# Fitting a minibinder to the surface of rubrerythrin

The site considered here on bacterial rubrerythrin poses a problem of mixed chemistry. Its helices and loops display nonpolar side chains among charged and polar groups, so a binder has to cover the former without leaving the latter stranded away from water or a partner. The starting design is an 83-residue minibinder that meets this surface mainly through its third and fourth helices.

Target sequence: MGLKYGLGDLFNTMIALEKCGAGFYESAALAADDLNVRETFKRLALQEKTHEKTYREMSLKIGDLPEIDGEYADYTADLIDRSFALTANMPSKTATVGEAFEYAKKLEEDSIKFLEVLEKLPGLGSKEIFGEIKQEEIKHLKIVENLIAKYSGKF

Starting binder sequence: MSKEKYEKIKEKIKKIKFIPKDDKELLEKILKIVDKDLEKGLQKLAKFLIYIAIALNGDALETGNEEIKKDLKKTYEIVELIK

Modelled complex:
């Protein structure tokens, strides 16, 4: 059976990914020994929660959410399916710090890809908010990438 | 998908403990749709379970609760059975 996704499914997936990201960064903050690192992760978690709220409000404001059609339908379905597989393959308890941050990198990359879809979909209202959130997610991605490089570069 | 396979899926869904109370009400409505229109209902059920699995992932990461992680795995397996 092939699933047919609509704009509502896209927003629901983004909401769920932001919840996953917030949970990850809160867990990372609890595990961090360095005060600056801990505060950084607390801030990232709060930003993810803000994004979740924004997506919920936008979904409600739009009302009847159309099916995603044409060339975006297959890409969006693949992206939703990938995000589902990603959440099912959470890092194990034995994962290294590097493996855990690779997971976070994938969460941020998927979030950015969803925002790029939203920026390109016809018929949506103002798209400036998606660009603003995308820039925040890009900053999150850079933070995670720097942490990955730090652990990889030492050994 | 056969009605026999669908009944097995319903039994698996009953074993998921960490679905929020409000979402359980929606689940019951979706299952009634499956009973009336198997294809339409299964589309809704799969999408609902995908949403639950992604949300459970966040809860599992935040709390470290292994029982939530078990429910995430059960949910993923059910979605794959529907697909």
């Amino acid at each position: 059976m092939g699933l047919k996704y609509g704009l509502g499914d896209l927003f629901n997936t983004m909401i769920a990914l932001e919840k996953c990201g917030a949970g990850f960064y809160e867990s990372a903050a609890l595990a961090a020994d360095d005060l600056n690192v801990r505060e950084t992760f607390k801030r990232l978690a709060l930003q993810e929660k803000t994004h979740e709220k924004t997506y919920r409000e936008m979904s409600l404001k739009i009302g009847d959410l159309p099916e995603i059609d044409g060339e975006y339908a297959d890409y969006t379905a693949d992206l939703i399916d990938r995000s589902f597989a990603l959440t099912a393959n959470m890092p194990s308890k034995t994962a290294t710090v590097g493996e855990a941050f690779e997971y976070a990198k994938k969460l941020e990359e998927d979030s950015i890809k969803f925002l790029e879809v939203l920026e390109k979909l016809p018929g949506l209202g103002s798209k400036e908010i998606f660009g603003e959130i995308k820039q925040e997610e890009i900053k999150h991605l850079k933070i995670v990438e720097n942490l990955i490089a730090k652990y990889s570069g030492k050994f | 998908m056969s009605k026999e396979k669908y009944e097995k899926i319903k039994e698996k869904i009953k074993k998921i403990k960490f679905i929020p109370k409000d979402d359980k009400e929606l689940l019951e409505k979706i299952l009634k749709i499956v009973d009336k229109d198997l294809e339409k209902g299964l589309q809704k059920l799969a999408k609902f379970l995908i949403y639950i699995a992604i949300a459970l992932n966040g809860d599992a990461l935040e709390t470290g609760n292994e029982e939530i992680k078990k429910d995430l795995k059960k949910t993923y397996e059910i979605v794959e059975l529907i697909k």

However plausible, the structures and binding effects described here are predictions, not measurements. Each step makes one or two substitutions in the working design, meaning the best binder so far, and is judged against it.

1. Ile54→Val, in the binder's helix 3, is predicted to weaken binding. Isoleucine rests against the target's Ala16 and Thr87, whereas the valine variant cannot be placed on the target with confidence. Valine is only one carbon smaller, which suggests that this position needs the extra reach. Ile54 stays.

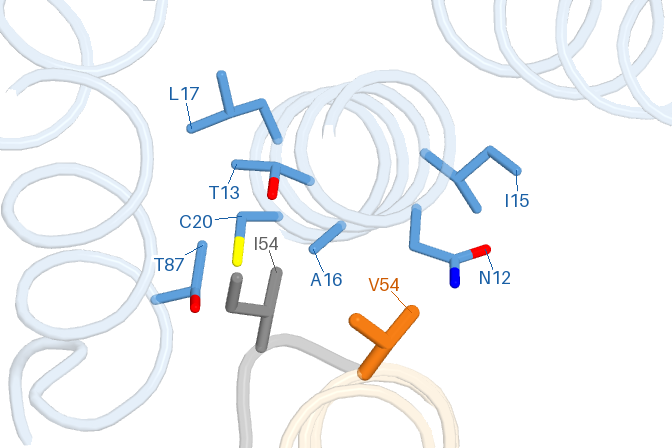
Ile54→Val, with the old side chain in gray, the new one in orange, and target residues including Ala16, Leu17 and Thr87 in blue. In every panel, a dashed line is a polar contact in that particular model; only those that persist from model to model count as bonds in the text.

2. Leu42→Val, also in helix 3, leaves predicted binding about the same. Leucine touches the target's Met1, while valine finds no lasting partner. Elsewhere, binder Tyr76 gains hydrogen bonds to target Thr87 and Ala88, and binder Lys69 leaves target Met90. The leucine's contact seems dispensable, but with no net gain the substitution is dropped.

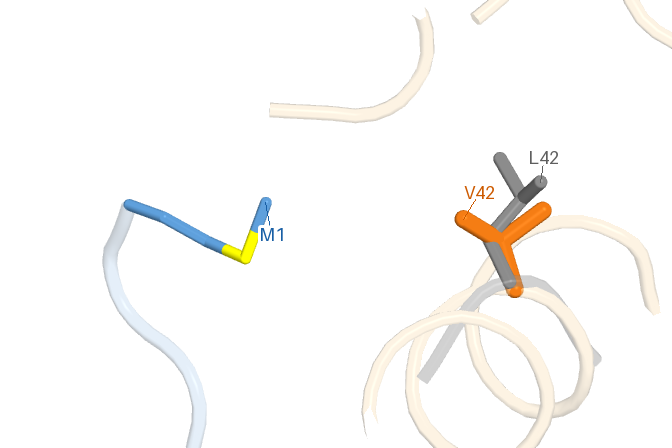
Leu42→Val beside the target's Met1.

3. Glu62→Leu, in the loop after helix 3, is predicted to strengthen binding greatly. The glutamate sits near another negative charge, the target's Glu26. Leucine instead nestles against target Phe24, Ser27, Ala28, Val97 and Ala100, probably relieving repulsion and burying nonpolar surface at once. The binder also gains contacts from Glu39 to target Met1, Tyr51 to target Arg56 and Ala55 to target Ala16, although its Asn57 loses a hydrogen bond to the backbone of target Thr87. Leu62 enters the working design.

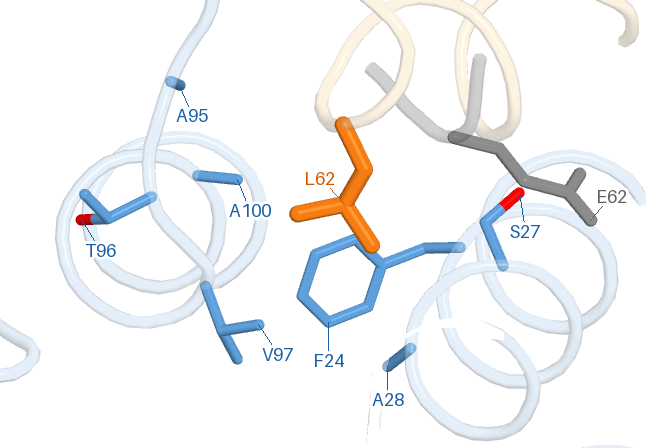
Glu62→Leu near target Phe24, Ser27, Ala28, Val97 and Ala100, with the old binder overlaid on the new pose.

4. Asn57→Lys, in helix 3, is computed to be unfavorable. Like asparagine, lysine lies against the target's Thr87 and Met90, and it adds a hydrogen bond to the backbone of target Ser83. However, binder Glu39 and Leu61 lose packing contacts, and the salt bridge from binder Lys83 to target Asp81 disappears. Accommodating the long, charged side chain may disturb the wider fit.

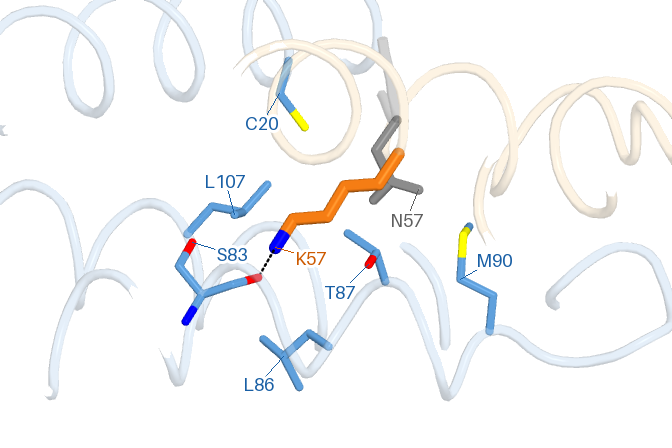
Asn57→Lys among target Ser83, Leu86, Thr87 and Met90.

5. With Leu62→Ile, predicted binding is weaker. Isoleucine still meets the target's Phe24 and Ser27 but misses Ala28, Val97 and Ala100. The two side chains are equal in size and both nonpolar, so shape is the likely cause: isoleucine branches next to the backbone, while leucine branches farther out, where it can spread over the patch.

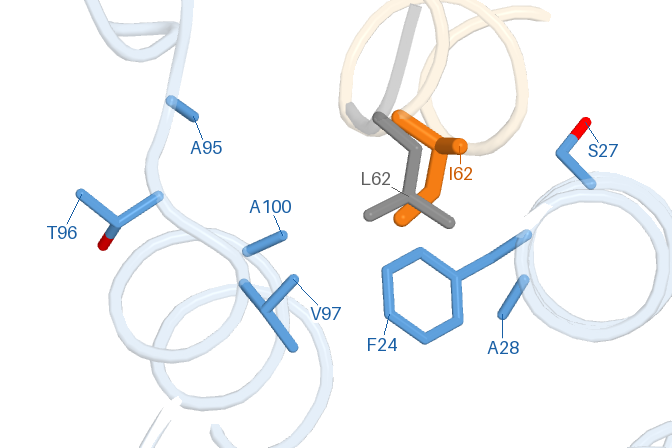
Leu62→Ile with target Phe24, Ser27, Ala28, Val97 and Ala100.

6. Gly58→Ser in helix 3 and Lys73→Leu in helix 4 are together predicted to diminish binding. Glycine only grazes the target's Cys20, Gly23 and Phe24; serine presses on Cys20 and Phe24 and hydrogen-bonds to the Cys20 backbone. Leu73 brushes target Ala88, where lysine has no stable contact. Binder Leu62 loses target Ala28, so serine may act as a wedge, but neither substitution can be blamed separately.

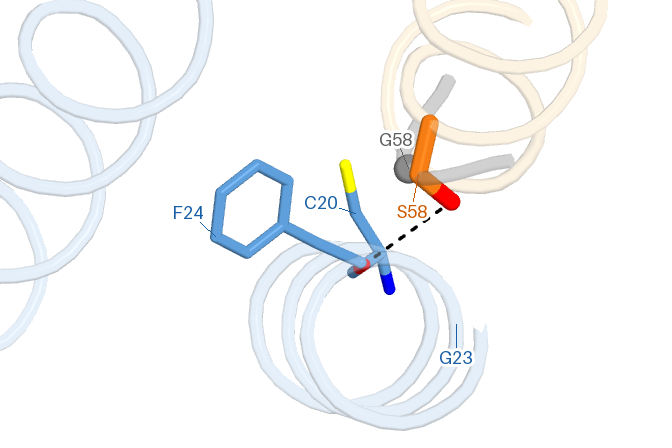
Gly58→Ser facing target Cys20, Gly23 and Phe24.

7. Gly58→Asn is computed to be highly unfavorable. The light contact of glycine with the target's Cys20, Gly23 and Phe24 gives way to a complex with no reliable arrangement. Glycine lets helices approach each other closely, and there is probably too little room here for an amide side chain.

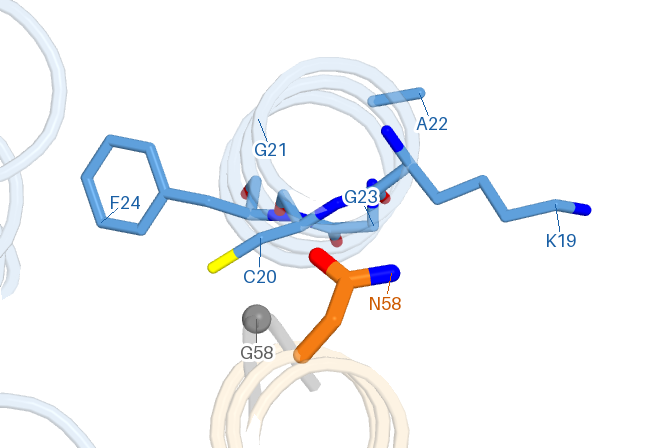
Gly58→Asn, superimposed on the earlier design's pose, near target Cys20, Gly23 and Phe24.

8. Combining Leu62→Gln in the loop with Leu72→Ile in helix 4 is predicted to weaken binding. Glutamine hydrogen-bonds to the target's Glu26 but abandons the patch around Phe24 that leucine covers. At binder position 72, firm contact with target Met90 becomes a glancing touch on Met90 and Thr87. Both substitutions give up nonpolar packing, and either could account for the result.

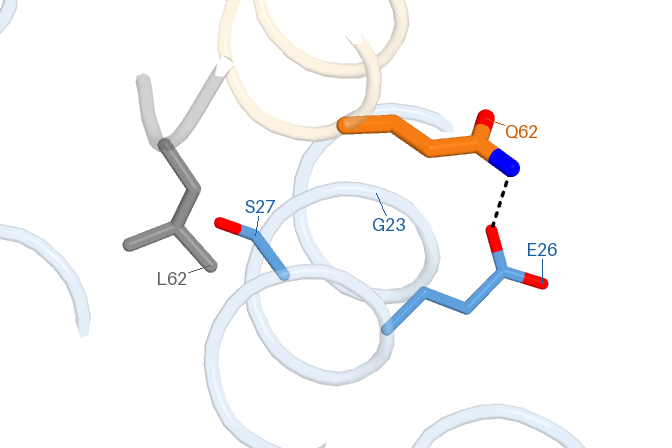
Leu62→Gln near target Gly23, Glu26 and Ser27, with the old binder overlaid on the new pose.

9. Predicted binding is weaker after Ala46→Val in helix 3. Both side chains touch the target's Leu3, so the added bulk finds no new partner. Meanwhile, binder Gln43 loses its hydrogen bonds to the backbone of target Gly2 and Lys4, and binder Glu39 parts from target Met1. Valine may push the target's N-terminal segment away.

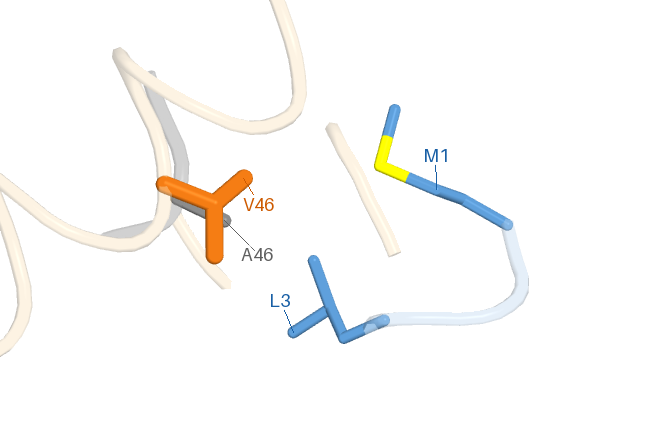
Ala46→Val next to target Met1 and Leu3.

10. Tyr76→Leu, in helix 4, is computed to be unfavorable. The tyrosine ring spans the target's Phe84, Ala85 and Ala88, and leucine fails to reach Ala85. Binder Tyr51 also loses its hydrogen bond to target Arg56, and binder Leu61 its contact with target Phe24. A broad ring seems to cover this stretch of helix better than a smaller aliphatic group.

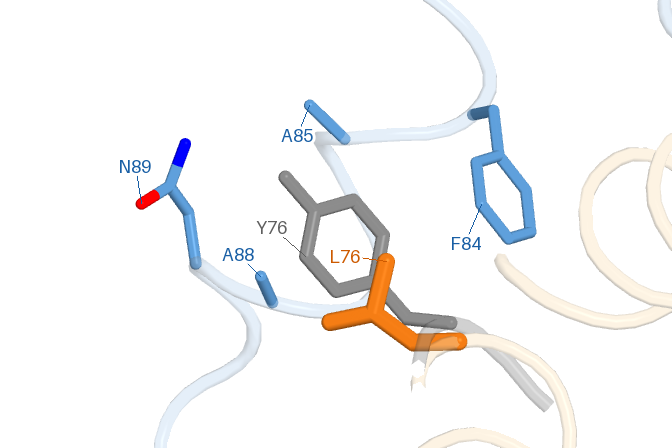
Tyr76→Leu against target Phe84, Ala85 and Ala88.

11. Ala55→Ile and Gly58→Ile, both in helix 3, are predicted to diminish binding sharply. Ile55 keeps alanine's partners, the target's Ala16 and Lys19, and Ile58 leans on target Lys19 and Cys20, but the binder now sits in a different pose. Bulky, branched side chains probably prevent the original close approach, though their separate effects are unknown.

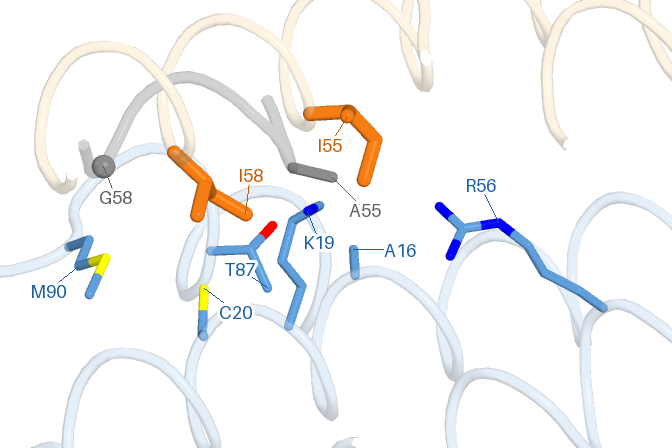
Ala55→Ile and Gly58→Ile near target Ala16, Lys19 and Cys20, with the old binder overlaid on the new pose.

12. With Glu39→Asp and Ala53→Arg in helix 3, predicted binding is much weaker. In the working design, Glu39 touches the target's Met1 and Ala53 lies against the target's Phe84; the variant has no dependable placement. A large, charged arginine could crowd that aromatic ring, but the shortened acid at position 39 may also contribute.

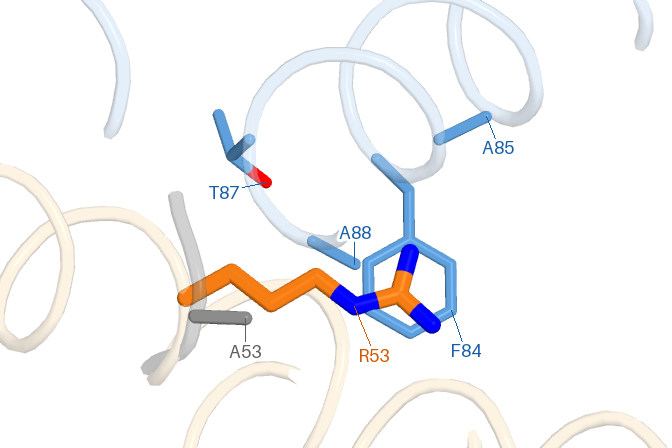
Ala53→Arg, superimposed on the earlier design's pose, with target Phe84, Thr87 and Ala88.

13. Gly64→Asp, in the loop between helices 3 and 4, is computed to be roughly neutral. Aspartate forms a hydrogen bond to the target's Thr94, which glycine only skims. Such a bond may do little more than replace one with water. The working design keeps Gly64.

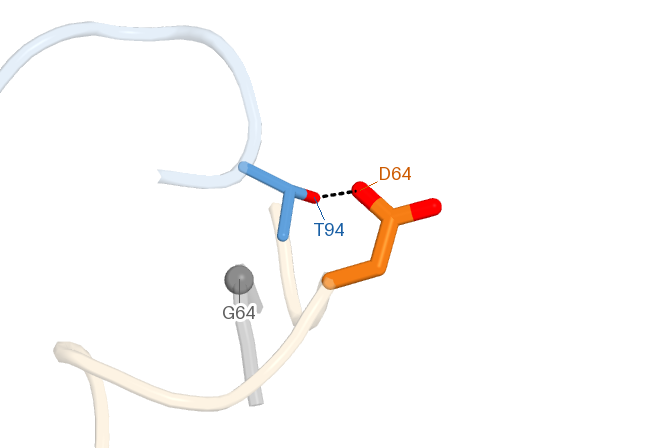
Gly64→Asp beside the target's Thr94.

14. Asp59→Ser, in helix 3, is predicted to boost binding. Aspartate hydrogen-bonds to the target's Ser27, while the smaller serine settles against target Gly23. Binder Tyr51 trades target Ala16 and Arg56 for a hydrogen bond to Asp9, binder Asn57 picks up target Ser83 and Leu86, and binder Ile54 loses target Phe84. A small, neutral residue may better suit a target helix that carries Glu26, although these scattered shifts leave the cause uncertain. Ser59 is carried forward.

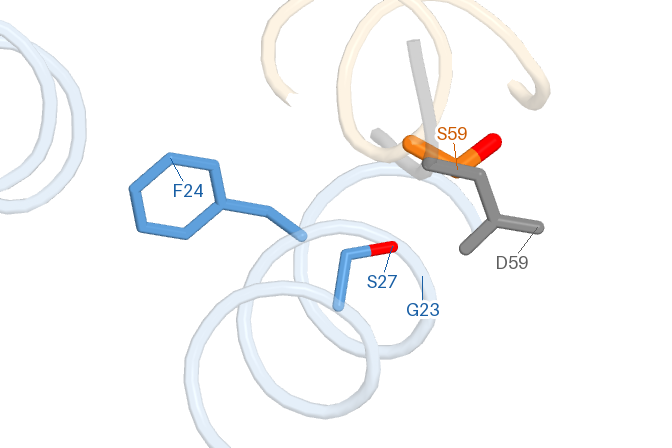
Asp59→Ser facing target Gly23, Phe24 and Ser27.

15. Leu61→Phe in helix 3, paired with Leu72→Phe in helix 4, is computed to be favorable. Phe61 retains leucine's packing with the target's Met90, Pro91 and Tyr103 and extends it to Phe24, Ala95, Glu99 and Ala100, giving up Leu86 and a backbone hydrogen bond with Ala95. Phe72 covers target Met90 as well as the Thr87 that leucine touches. Binder Asn57 redirects its hydrogen bonds to target Tyr103 and the Thr87 backbone. The rings plausibly fill the space around Met90 more fully, but the credit belongs to the pair, and both join the working design.

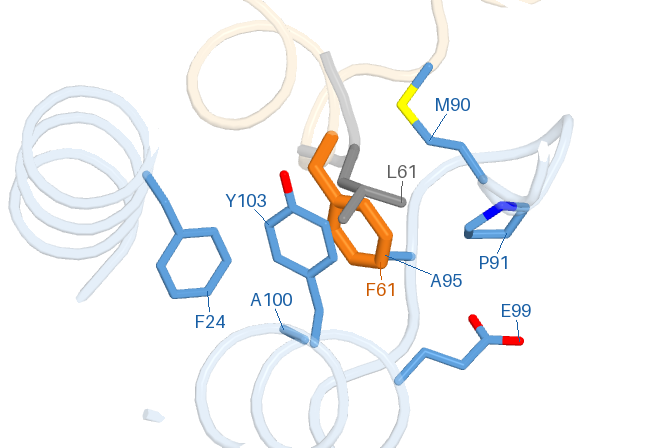
Leu61→Phe among target Phe24, Met90, Pro91, Ala100 and Tyr103.

16. Gly58→Arg is predicted to weaken binding severely. The glycine backbone now forms a hydrogen bond with the target's Tyr103, and with arginine no trustworthy pose emerges. Although arginine is flexible, the base of its side chain probably still has to fit where the two helices meet.

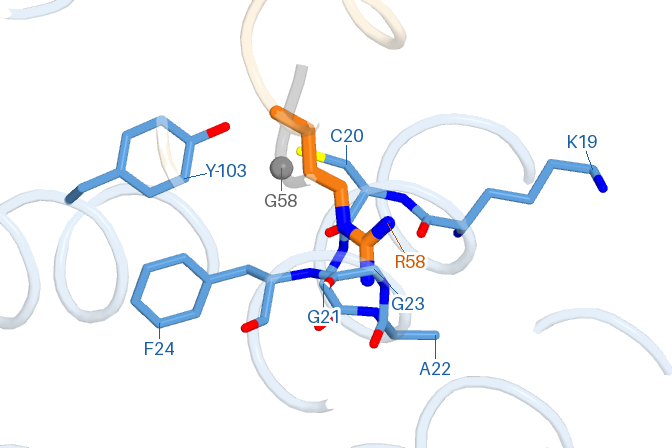
Gly58→Arg, superimposed on the earlier design's pose, near target Cys20, Gly23, Phe24 and Tyr103.

17. Thr75→Phe, in helix 4, makes predicted binding weaker. Threonine scarcely reaches the target's Phe84, and the new ring packs against it. Yet binder Asn57 loses target Met90 and its hydrogen bond to the Thr87 backbone, while gaining packing with Tyr103, and binder Phe61 loses target Phe24. The local gain appears to cost more valuable contacts elsewhere.

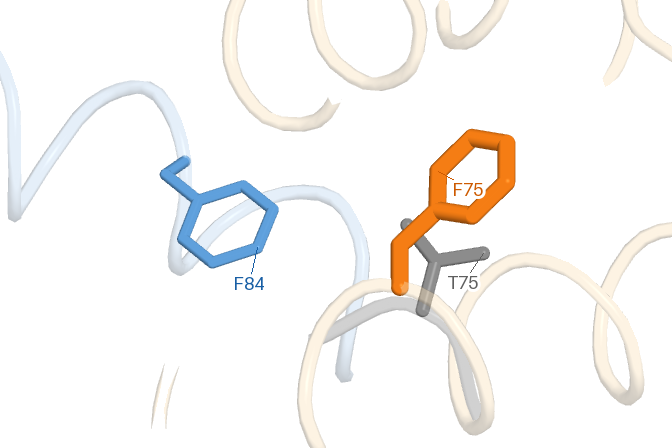
Thr75→Phe next to the target's Phe84.

18. Lys47→Glu, in helix 3, is computed to be strongly unfavorable. Lysine makes a salt bridge with the target's Asp9 and a hydrogen bond to the backbone of target Lys4. The glutamate variant cannot be positioned with confidence, most likely because reversing the charge turns attraction to Asp9 into repulsion.

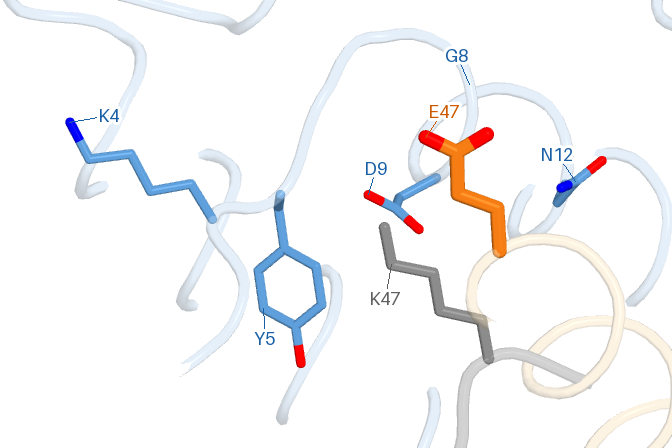
Lys47→Glu with target Lys4, Tyr5 and Asp9.

19. Predicted binding is far weaker with Gly58→His. Where glycine brings its backbone within hydrogen-bonding distance of the target's Tyr103, histidine yields no convincing complex. Crowding is the simplest inference, since every variant with a side chain here fares worse, whatever its chemistry.

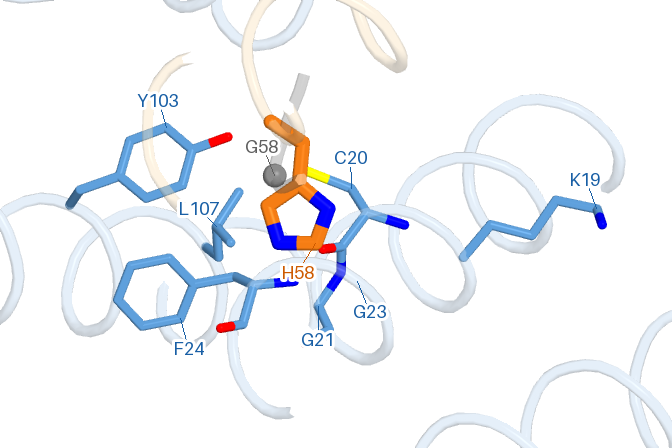
Gly58→His, superimposed on the earlier design's pose, near target Cys20, Gly23, Phe24 and Tyr103.

The best design overall is the working design from step 15, which carries Asp59→Ser, Leu61→Phe, Glu62→Leu and Leu72→Phe. Its predicted binding is much stronger than that of the starting design, and its interface is modelled with confidence.

Final binder sequence: MSKEKYEKIKEKIKKIKFIPKDDKELLEKILKIVDKDLEKGLQKLAKFLIYIAIALNGSAFLTGNEEIKKDFKKTYEIVELIK

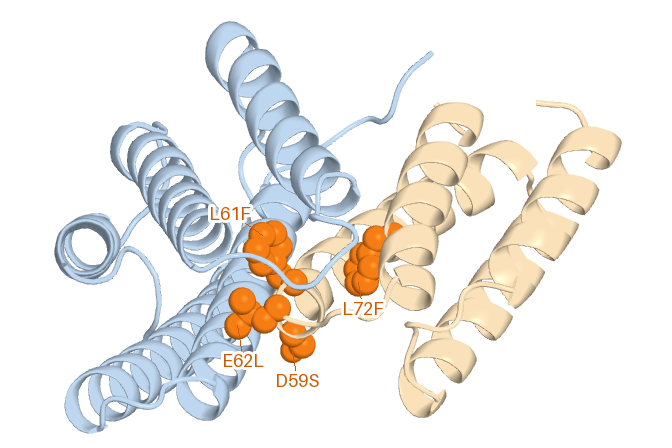
The whole final complex, with the target in pale blue, the binder in pale orange, and side chains that differ from the start as orange spheres.

Against this target, the predictions favor well-shaped nonpolar side chains around the end of the binder's helix 3. Leucine at binder position 62, the largest gain, covers the target's Phe24, Ser27 and Ala28. Phenylalanines at binder positions 61 and 72, tested only together, flank target Met90, and a small, neutral serine is preferred to aspartate at 59.

The rest of the modelled interface relies on residues present from the start. Binder Ile54 reaches target Ala16 and Phe84, and the ring of binder Tyr76 lies over Phe84, alongside binder Ile50 and Val79, which are untested. Binder Asn57 supplies a compact amide for hydrogen bonds, and binder Lys47 a positive charge opposite target Asp9. Where the chains come close, small residues are favored: glycine at binder position 58, alanine at 46 and, less certainly, alanines at 53 and 55.

The predictions disfavor acidic side chains near the target's Asp9 or Glu26, any of the tested side chains at binder position 58, smaller replacements at 54 or 76, and added bulk that wins a local contact while loosening others.